A tyrosine, with a histidine and an arginine one helical turn before it and a glutamate one turn after, marks the binding site on this Smr domain-containing protein. The binder is a 91-residue minibinder that meets the site with two helices. All structures and binding effects described here are computed, and none is measured.

Target sequence: MQIIDLHGVSHRDVYGMIEKPCVDGDIPFVVITGKSNTMKKIVSQIVATFGLHTKEKLGNTGRLIVCEDQPTV

Starting binder: SSSFSSSAEDRELIKELKKLIKKLKRRHKKKNDEKVDKIDAVDEAADDGDGDDADEKLDKLLRELHEINKEYNKKLRKLYKLIKELEKALS

Structure prediction before any mutation:
Amino acid sequence: MQIIDLHGVSHRDVYGMIEKPCVDGDIPFVVITGKSNTMKKIVSQIVATFGLHTKEKLGNTGRLIVCEDQPTV
Amino acid sequence: SSSFSSSAEDRELIKELKKLIKKLKRRHKKKNDEKVDKIDAVDEAADDGDGDDADEKLDKLLRELHEINKEYNKKLRKLYKLIKELEKALS
Repeated sequence: MQIIDLHGVSHRDVYGMIEKPCVDGDIPFVVITGKSNTMKKIVSQIVATFGLHTKEKLGNTGRLIVCEDQPTV
Repeated sequence: SSSFSSSAEDRELIKELKKLIKKLKRRHKKKNDEKVDKIDAVDEAADDGDGDDADEKLDKLLRELHEINKEYNKKLRKLYKLIKELEKALS
């Protein structure tokens, strides 16, 4: 499972770093965002353009998991 | 599709499509950077002001950034598809 570390990365550079695994289909992958809600929102809107979703585990608020499947109800 | 394209014409077309991709990437980076700069300004203002108002501005800017990225993905995918078809014809 690929890990992309965005800690200390400028928001303007995020798209280029997320694009490659999304285009290549290397799903799922982990994005280390830190606690910034803005960074999490930027990542989420990017992956949404590829039809992907993000998950955040309890106790691991500095990370997003990018996946193909929506949570089932 | 044309069955009479020469290899030289196809190679030139691929070269032109790659130029268009470079221009598209530069335009996208400009639009992305402009929108991100506004997002960053809202974040900085939120530290000094009302968080509810800043959240609403941030959500609007993020929706606009999403549309910029969506349009870019659509155009880029079309250009790469054309290049792949031409490269296949050359092989």

In the starting model, the binder's first helix runs past the target's His11, Arg12 and Thr38, and its second helix lies along the target's Lys41, Ile42, Gln45, Ala48, Thr49 and Phe50. Both reach the target's Tyr15. Below, residues belong to the binder unless marked as the target's. Each trial modifies the running best, which is initially the starting binder.

Against the target, the Asp40Lys/Leu58Lys/Asn73Asp form is predicted to perform far worse than the running best. It has no reliable pose, so only the old contacts offer clues: Asp40 hydrogen-bonds to target His11, Leu58 grazes target Thr38 and Lys41, and Asn73 rests on target Phe50. A lysine beside a lysine, or a carboxylate against an aromatic ring, could each be costly.

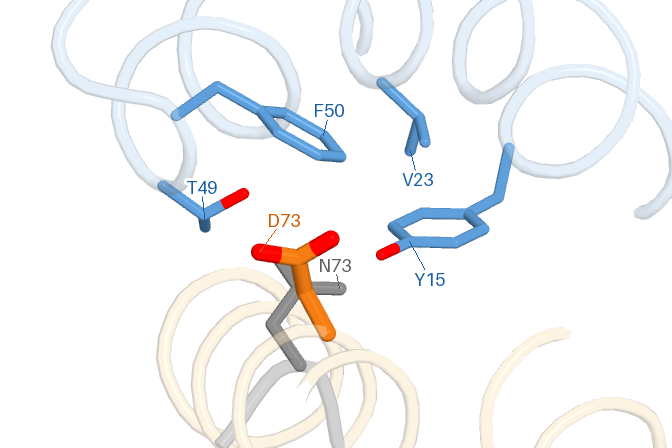
Asn73Asp laid onto the earlier design's pose near target Tyr15, Val23, Thr49 and Phe50, with the old side chain gray, the new one orange and target residues blue. Dashes in these pictures mark polar contacts in a single prediction; the discussion ignores those that don't recur across predictions.

Due to Asp33Phe/Asp43Asn/Leu58Asp, the modelled interaction is severely undermined. Phe33 still lies against target Arg12 but cannot form the aspartate's salt bridge, and His66 leaves target Thr49. Asn43 keeps the hydrogen bond to target Thr38, and Asp58 even gains a salt bridge to target Lys41. That new charge pair is evidently not enough to rescue the combination.

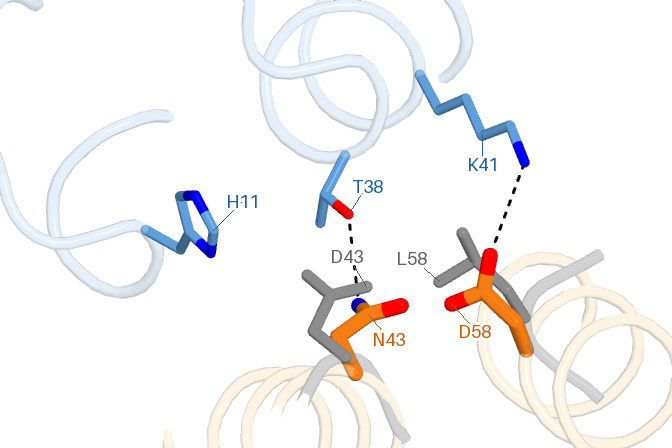
Asp43Asn and Leu58Asp with target His11, Thr38 and Lys41.

Consider Val36Leu/Asp40Glu/Tyr72Lys. Relative to the running best, predicted affinity is sharply lowered, and the binder cannot be placed with confidence. Two of the mutations lengthen side chains that meet target His11, which may crowd it. The third removes the ring that lies against target Tyr15. Their effects cannot be separated.

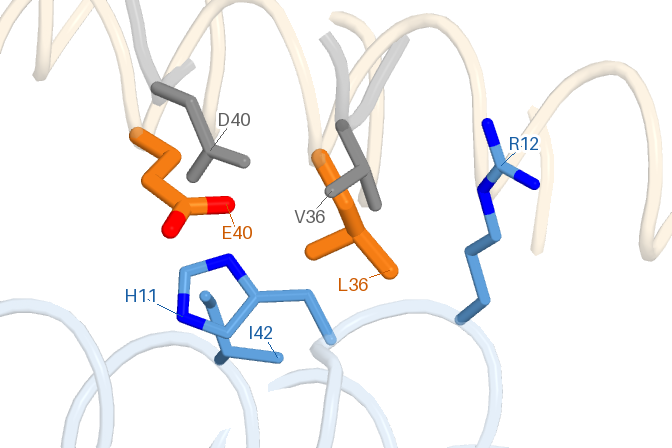
Val36Leu and Asp40Glu with target His11, Arg12 and Ile42.

Leu62Asn, compared with the running best, is predicted to reduce affinity. Leucine packs against target Lys41 and Ile42, whereas asparagine only brushes them and target Gln45. A lysine's stem and an isoleucine offer a greasy surface, which a small polar amide probably covers poorly.

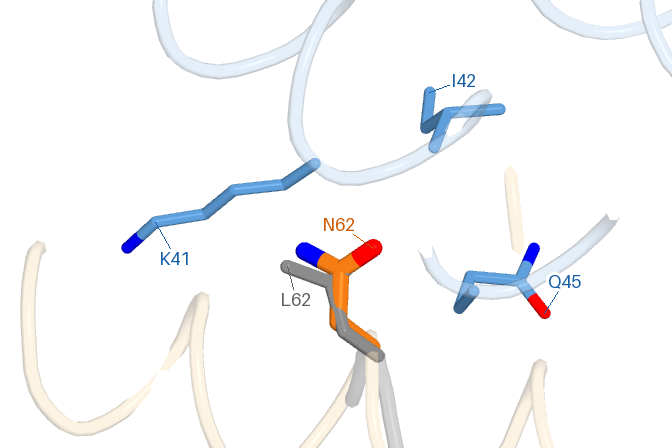
Leu62Asn with target Lys41, Ile42 and Gln45.

Computed scoring of Val36Thr places it above the running best, and the mutation is carried forward. Threonine packs against target His11 and Arg12 just as valine does, so the contacts do not explain the gain. Possibly a hydroxyl in place of a methyl suits these polar neighbors while preserving the compact, branched shape.

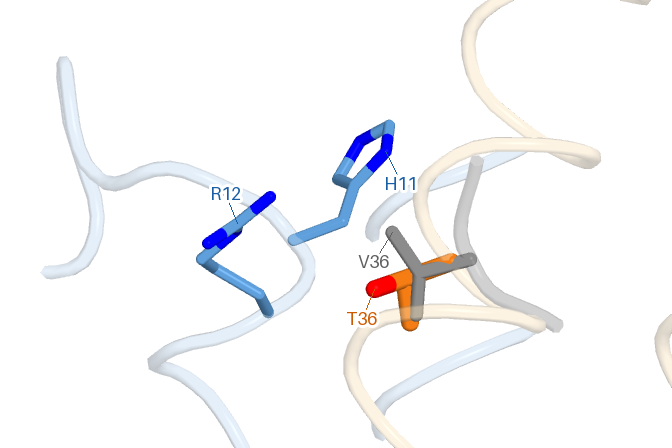
Val36Thr with target His11 and Arg12.

The Asp37Glu form is expected to perform on a par with the running best, which stays as it is. The longer glutamate makes no lasting contact, and the salt bridges from both Asp37 and Asp33 to target Arg12 disappear. These bridges seem to add little, perhaps because water competes well for such charges.

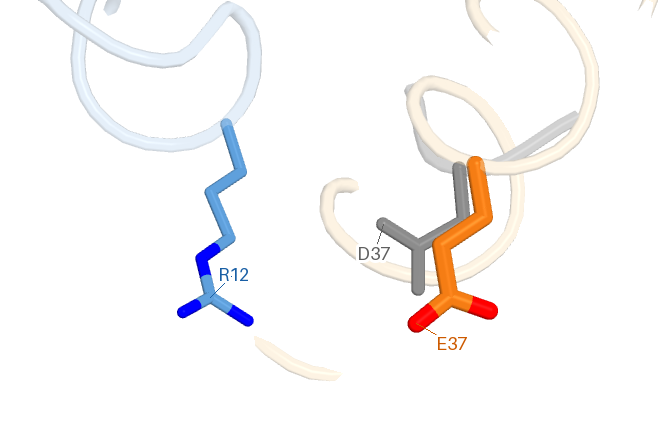
Asp37Glu with target Arg12.

With Asp37Glu/Leu62Phe/Leu65Asn, the predicted interaction is greatly weakened. Phe62 spreads over target Lys41, Ile42 and Gln45, but Asn65 loses the leucine's contact with target Gln45, and His66 loses its hydrogen bonds to that residue. Asp33 and position 37 again give up their salt bridges. Since Asp37Glu alone is neutral, suspicion falls on the two leucine replacements.

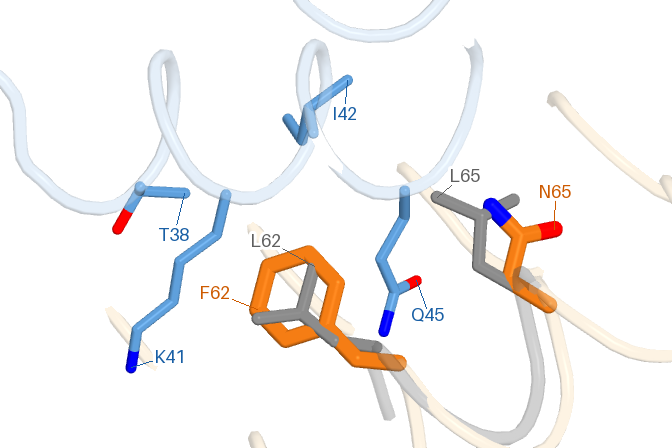
Leu62Phe and Leu65Asn with target Thr38, Lys41, Ile42 and Gln45.

Consider Arg77Met. Modelled affinity is neither raised nor lowered, and the mutation is not kept. Arginine only skims target Thr49, while methionine settles against target Phe50, a natural partner for a flexible nonpolar chain. Tyr72 and Asn73 gain packing, but His66 comes off target Ala48 and Thr49, so gains and losses may cancel.

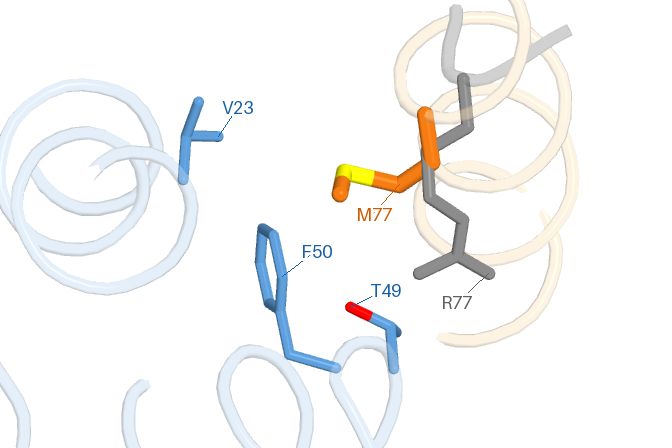
Arg77Met with target Val23, Thr49 and Phe50.

Asp37Ser/Tyr72Thr/Leu76Pro is predicted to reduce affinity drastically, and no dependable pose emerges. Serine cannot form a salt bridge with target Arg12, and threonine offers target Tyr15 much less surface than a ring does. Leu76 has only a glancing contact with target Glu19, but proline lacks a backbone amide hydrogen and may disrupt the second helix.

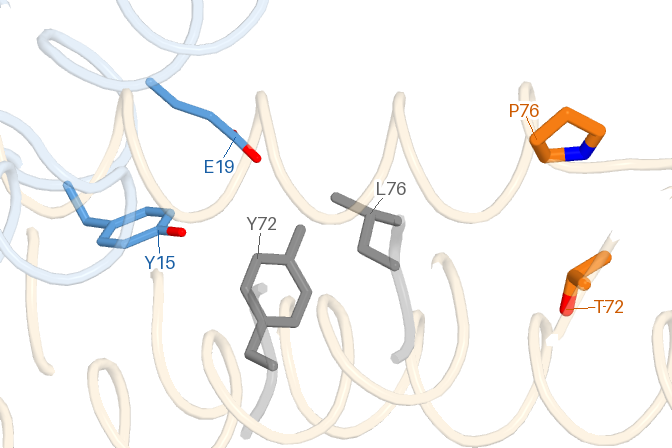
Tyr72Thr and Leu76Pro laid onto the earlier design's pose near target Tyr15 and Glu19.

Scoring of His28Glu/Asp40Tyr/Leu76Tyr predicts binding far below that of the running best. The position of the binder is again uncertain. The mutations remove the histidine ring from target Tyr15, put a bulky ring where Asp40 hydrogen-bonds to target His11, and enlarge the side chain near target Glu19. Any of these could contribute.

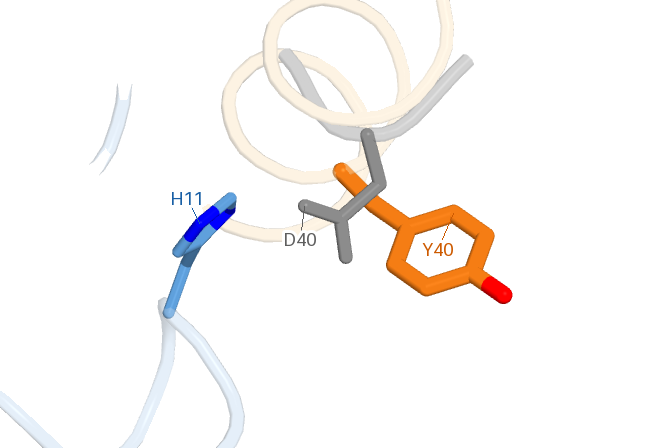
Asp40Tyr laid onto the earlier design's pose near target His11.

Against the target, the Asp37Ile/Leu58Met/His66Leu form performs worse than the running best in the prediction. Met58 gains packing on target Thr38, but Ile37 offers target Arg12 nothing. Leu66 stays on target Gln45 yet cannot make the histidine's side-chain hydrogen bond, and it no longer reaches target Ala48 or Thr49. Asn69 and Asn73 also lose hydrogen bonds, suggesting a looser fit along the second helix.

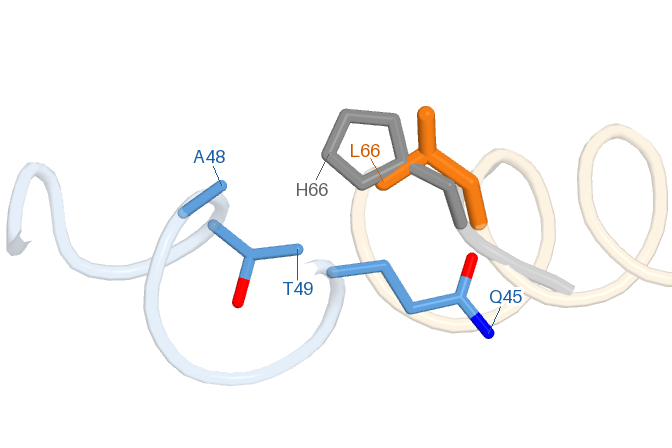
His66Leu with target Gln45, Ala48 and Thr49.

Due to His28Asn/Asp37Ser/Tyr72Phe, the computed interaction is heavily undermined. Phe72 still packs on target Tyr15, but Asn28 hardly reaches it, and Ser37 lets go of target Arg12. Asn32 and Asn69 lose hydrogen bonds while Asn73 gains others. Thinner coverage of the target's tyrosine is a plausible cause, though no trial isolates it.

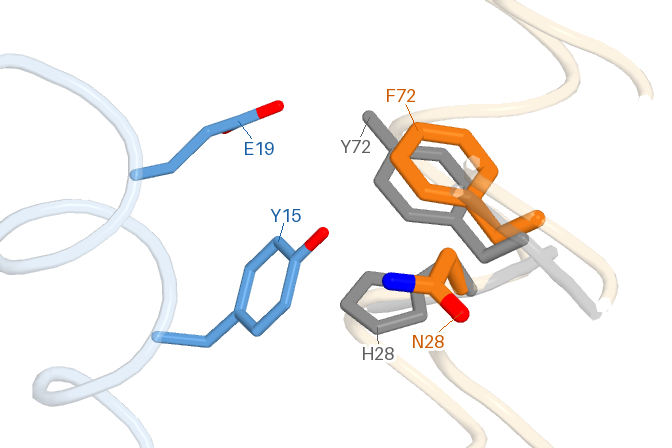
Tyr72Phe and His28Asn with target Tyr15 and Glu19.

Consider Tyr72His. Expected affinity is about unchanged, so the running best stands. The smaller ring still lies against target Tyr15, which suggests that histidine can do the tyrosine's job here. Tyr80 picks up target Val23, while Asn73 loses a hydrogen bond to the backbone of target Thr49.

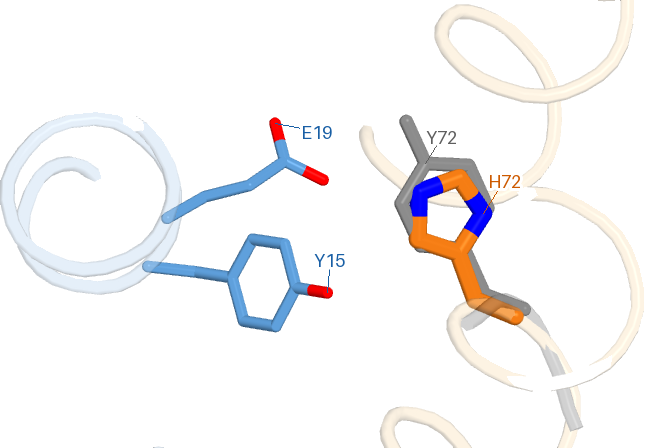
Tyr72His with target Tyr15 and Glu19.

Asn69Asp/Tyr72His/Arg77Met is predicted to enhance affinity, and it becomes the running best. Asp69 retains the asparagine's packing on target Tyr15 and hydrogen bond to target Gln45. His72 now hydrogen-bonds to target Glu19 as well as touching target Tyr15, Met77 lies on target Phe50, and Leu76 closes onto target Glu19. Tyr72His and Arg77Met are each neutral alone, so the gain may come from Asn69Asp or from the mutations acting together.

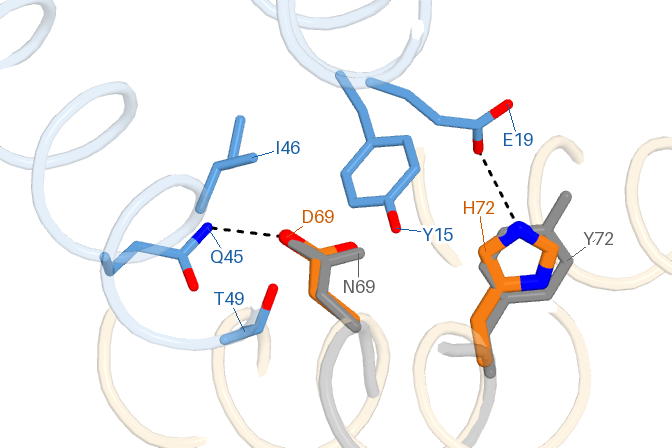
Asn69Asp and Tyr72His with target Tyr15, Glu19, Gln45, Ile46 and Thr49.

Computed scoring of Asn32Tyr places it level with the running best, and it is not adopted. Asn32 by now makes only light contact, whereas tyrosine packs on target Arg12 and Tyr15 and hydrogen-bonds to the backbone of target His11. Meanwhile Leu65 and His66 lose interactions with target Gln45, which may offset the better fit.

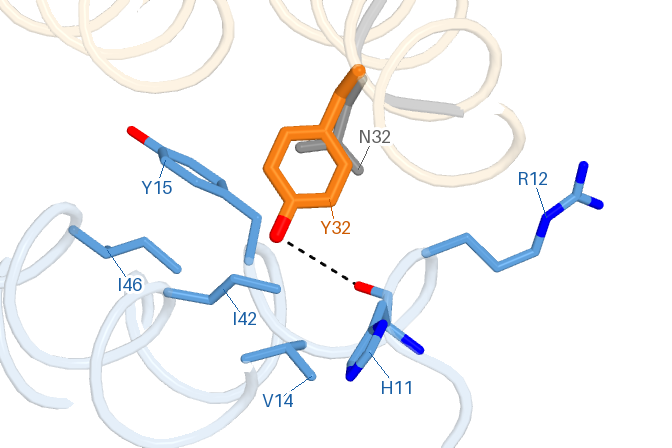
Asn32Tyr with target His11, Arg12, Val14, Tyr15, Ile42 and Ile46.

The Lys29Val form is predicted to perform about as well as the running best, which is retained. Lysine just reaches target Arg12 and Asp13, and valine has no persistent contact, so the position appears peripheral. Contacts around target Gln45 rearrange without apparent cost, including loss of its hydrogen bond with Asp69.

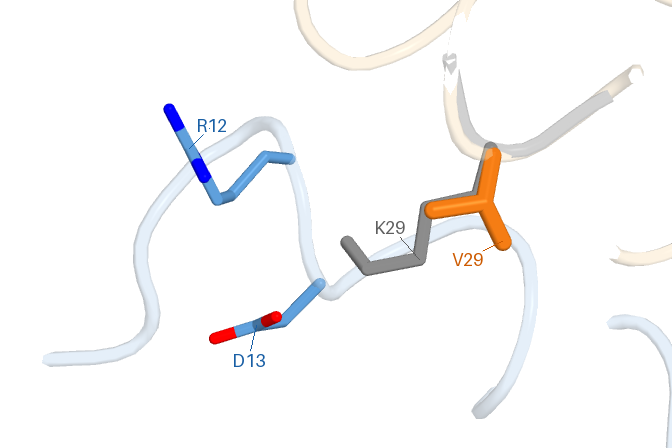
Lys29Val with target Arg12 and Asp13.

With His28Lys/Asp43Glu/Leu62Met, the modelled interaction is weakened. Lys28 still lies on target Tyr15, Glu43 keeps the hydrogen bond to target Thr38, and Met62 reaches target Ile42 in addition to target Lys41. Only Met77's contact with target Phe50 is lost, so the contacts explain little. All three replacements are more flexible and may cost more to hold in place.

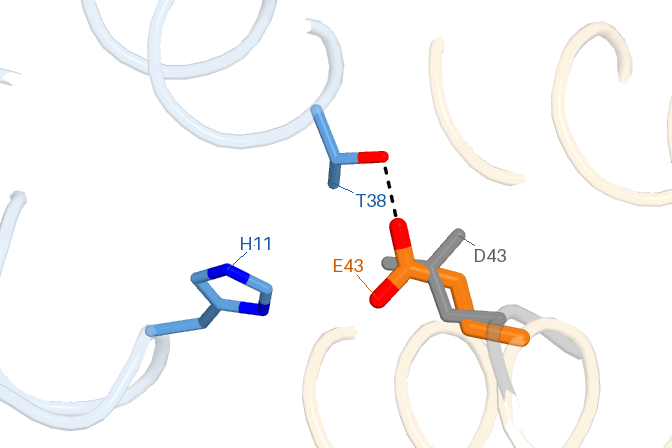
Asp43Glu with target His11 and Thr38.

Consider Leu65Ile. Relative to the running best, predicted affinity is lowered. Isoleucine loses the leucine's contact with target Gln45, though that also happens in the neutral Asn32Tyr and Lys29Val trials. More telling may be that Asp43 comes away from target Thr38 and His66 loses its hydrogen bond to the backbone of target Gln45. Branching next to the binder's backbone perhaps disturbs how the helices sit.

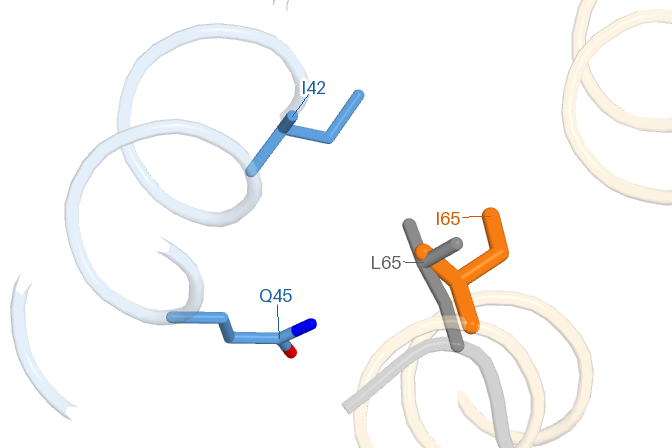
Leu65Ile with target Ile42 and Gln45.

Lys25Glu/Asp43Leu/Asn73Val, compared with the running best, is predicted to enhance affinity, and all three mutations are kept. Leu43 packs on target Thr38 without the aspartate's hydrogen bond, and Val73 takes over the asparagine's packing on target Thr49 and Phe50. Glu25 turns a salt bridge with target Glu19 into a meeting of like charges, and several contacts with target Gln45 lapse. Nonpolar packing may outweigh these apparent costs, but no single mutation can be credited.

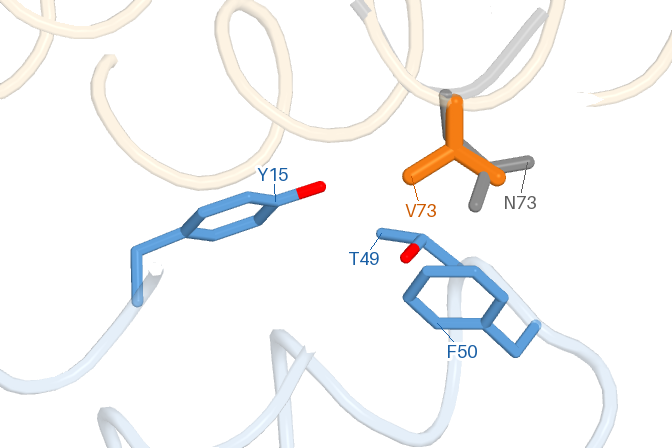
Asn73Val with target Tyr15, Thr49 and Phe50.

The overall best design is Lys25Glu/Val36Thr/Asp43Leu/Asn69Asp/Tyr72His/Asn73Val/Arg77Met. It is predicted to bind far better than the starting binder, with a confidently modelled interface.

Final binder: SSSFSSSAEDRELIKELKKLIKKLERRHKKKNDEKTDKIDAVLEAADDGDGDDADEKLDKLLRELHEIDKEHVKKLMKLYKLIKELEKALS

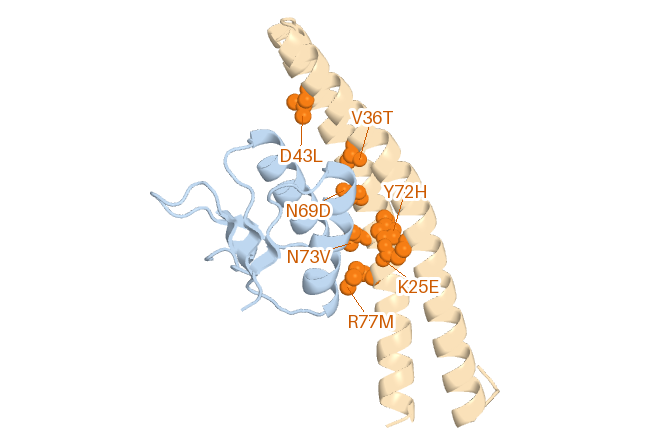
The whole final complex, with the target pale blue, the binder pale orange and side chains that differ from the start as orange spheres.

The predictions favor a binder that surrounds target Tyr15, with rings at positions 28 and 72 and aspartate at 69. Histidine at 72 can also hydrogen-bond to target Glu19. At target His11 and Arg12 they favor compact polar side chains: threonine at 36, which has direct support from a single mutation, and aspartate at 40, whose replacements all occur in combinations that lose the pose. The salt bridges from Asp33 and Asp37 to target Arg12 persist in the best design but appear dispensable.

Along the target's Lys41 and Gln45, the predictions favor leucine at 62 and 65, with His66 alongside. The best design also presents nonpolar side chains to target Thr38 (Leu43), Thr49 and Phe50 (Val73 and Met77), and Val23 (Tyr80), although the improving mutations among these arrive only in combinations. Positions 29 and 32 tolerate the replacements tried.

The clearest things to avoid are a small polar residue at 62 and isoleucine at 65. On weaker evidence, the predictions also disfavor longer side chains at 40, loss of the rings beside target Tyr15, and proline in the second helix. An added salt bridge or hydrogen bond does not by itself promise better predicted binding to this target.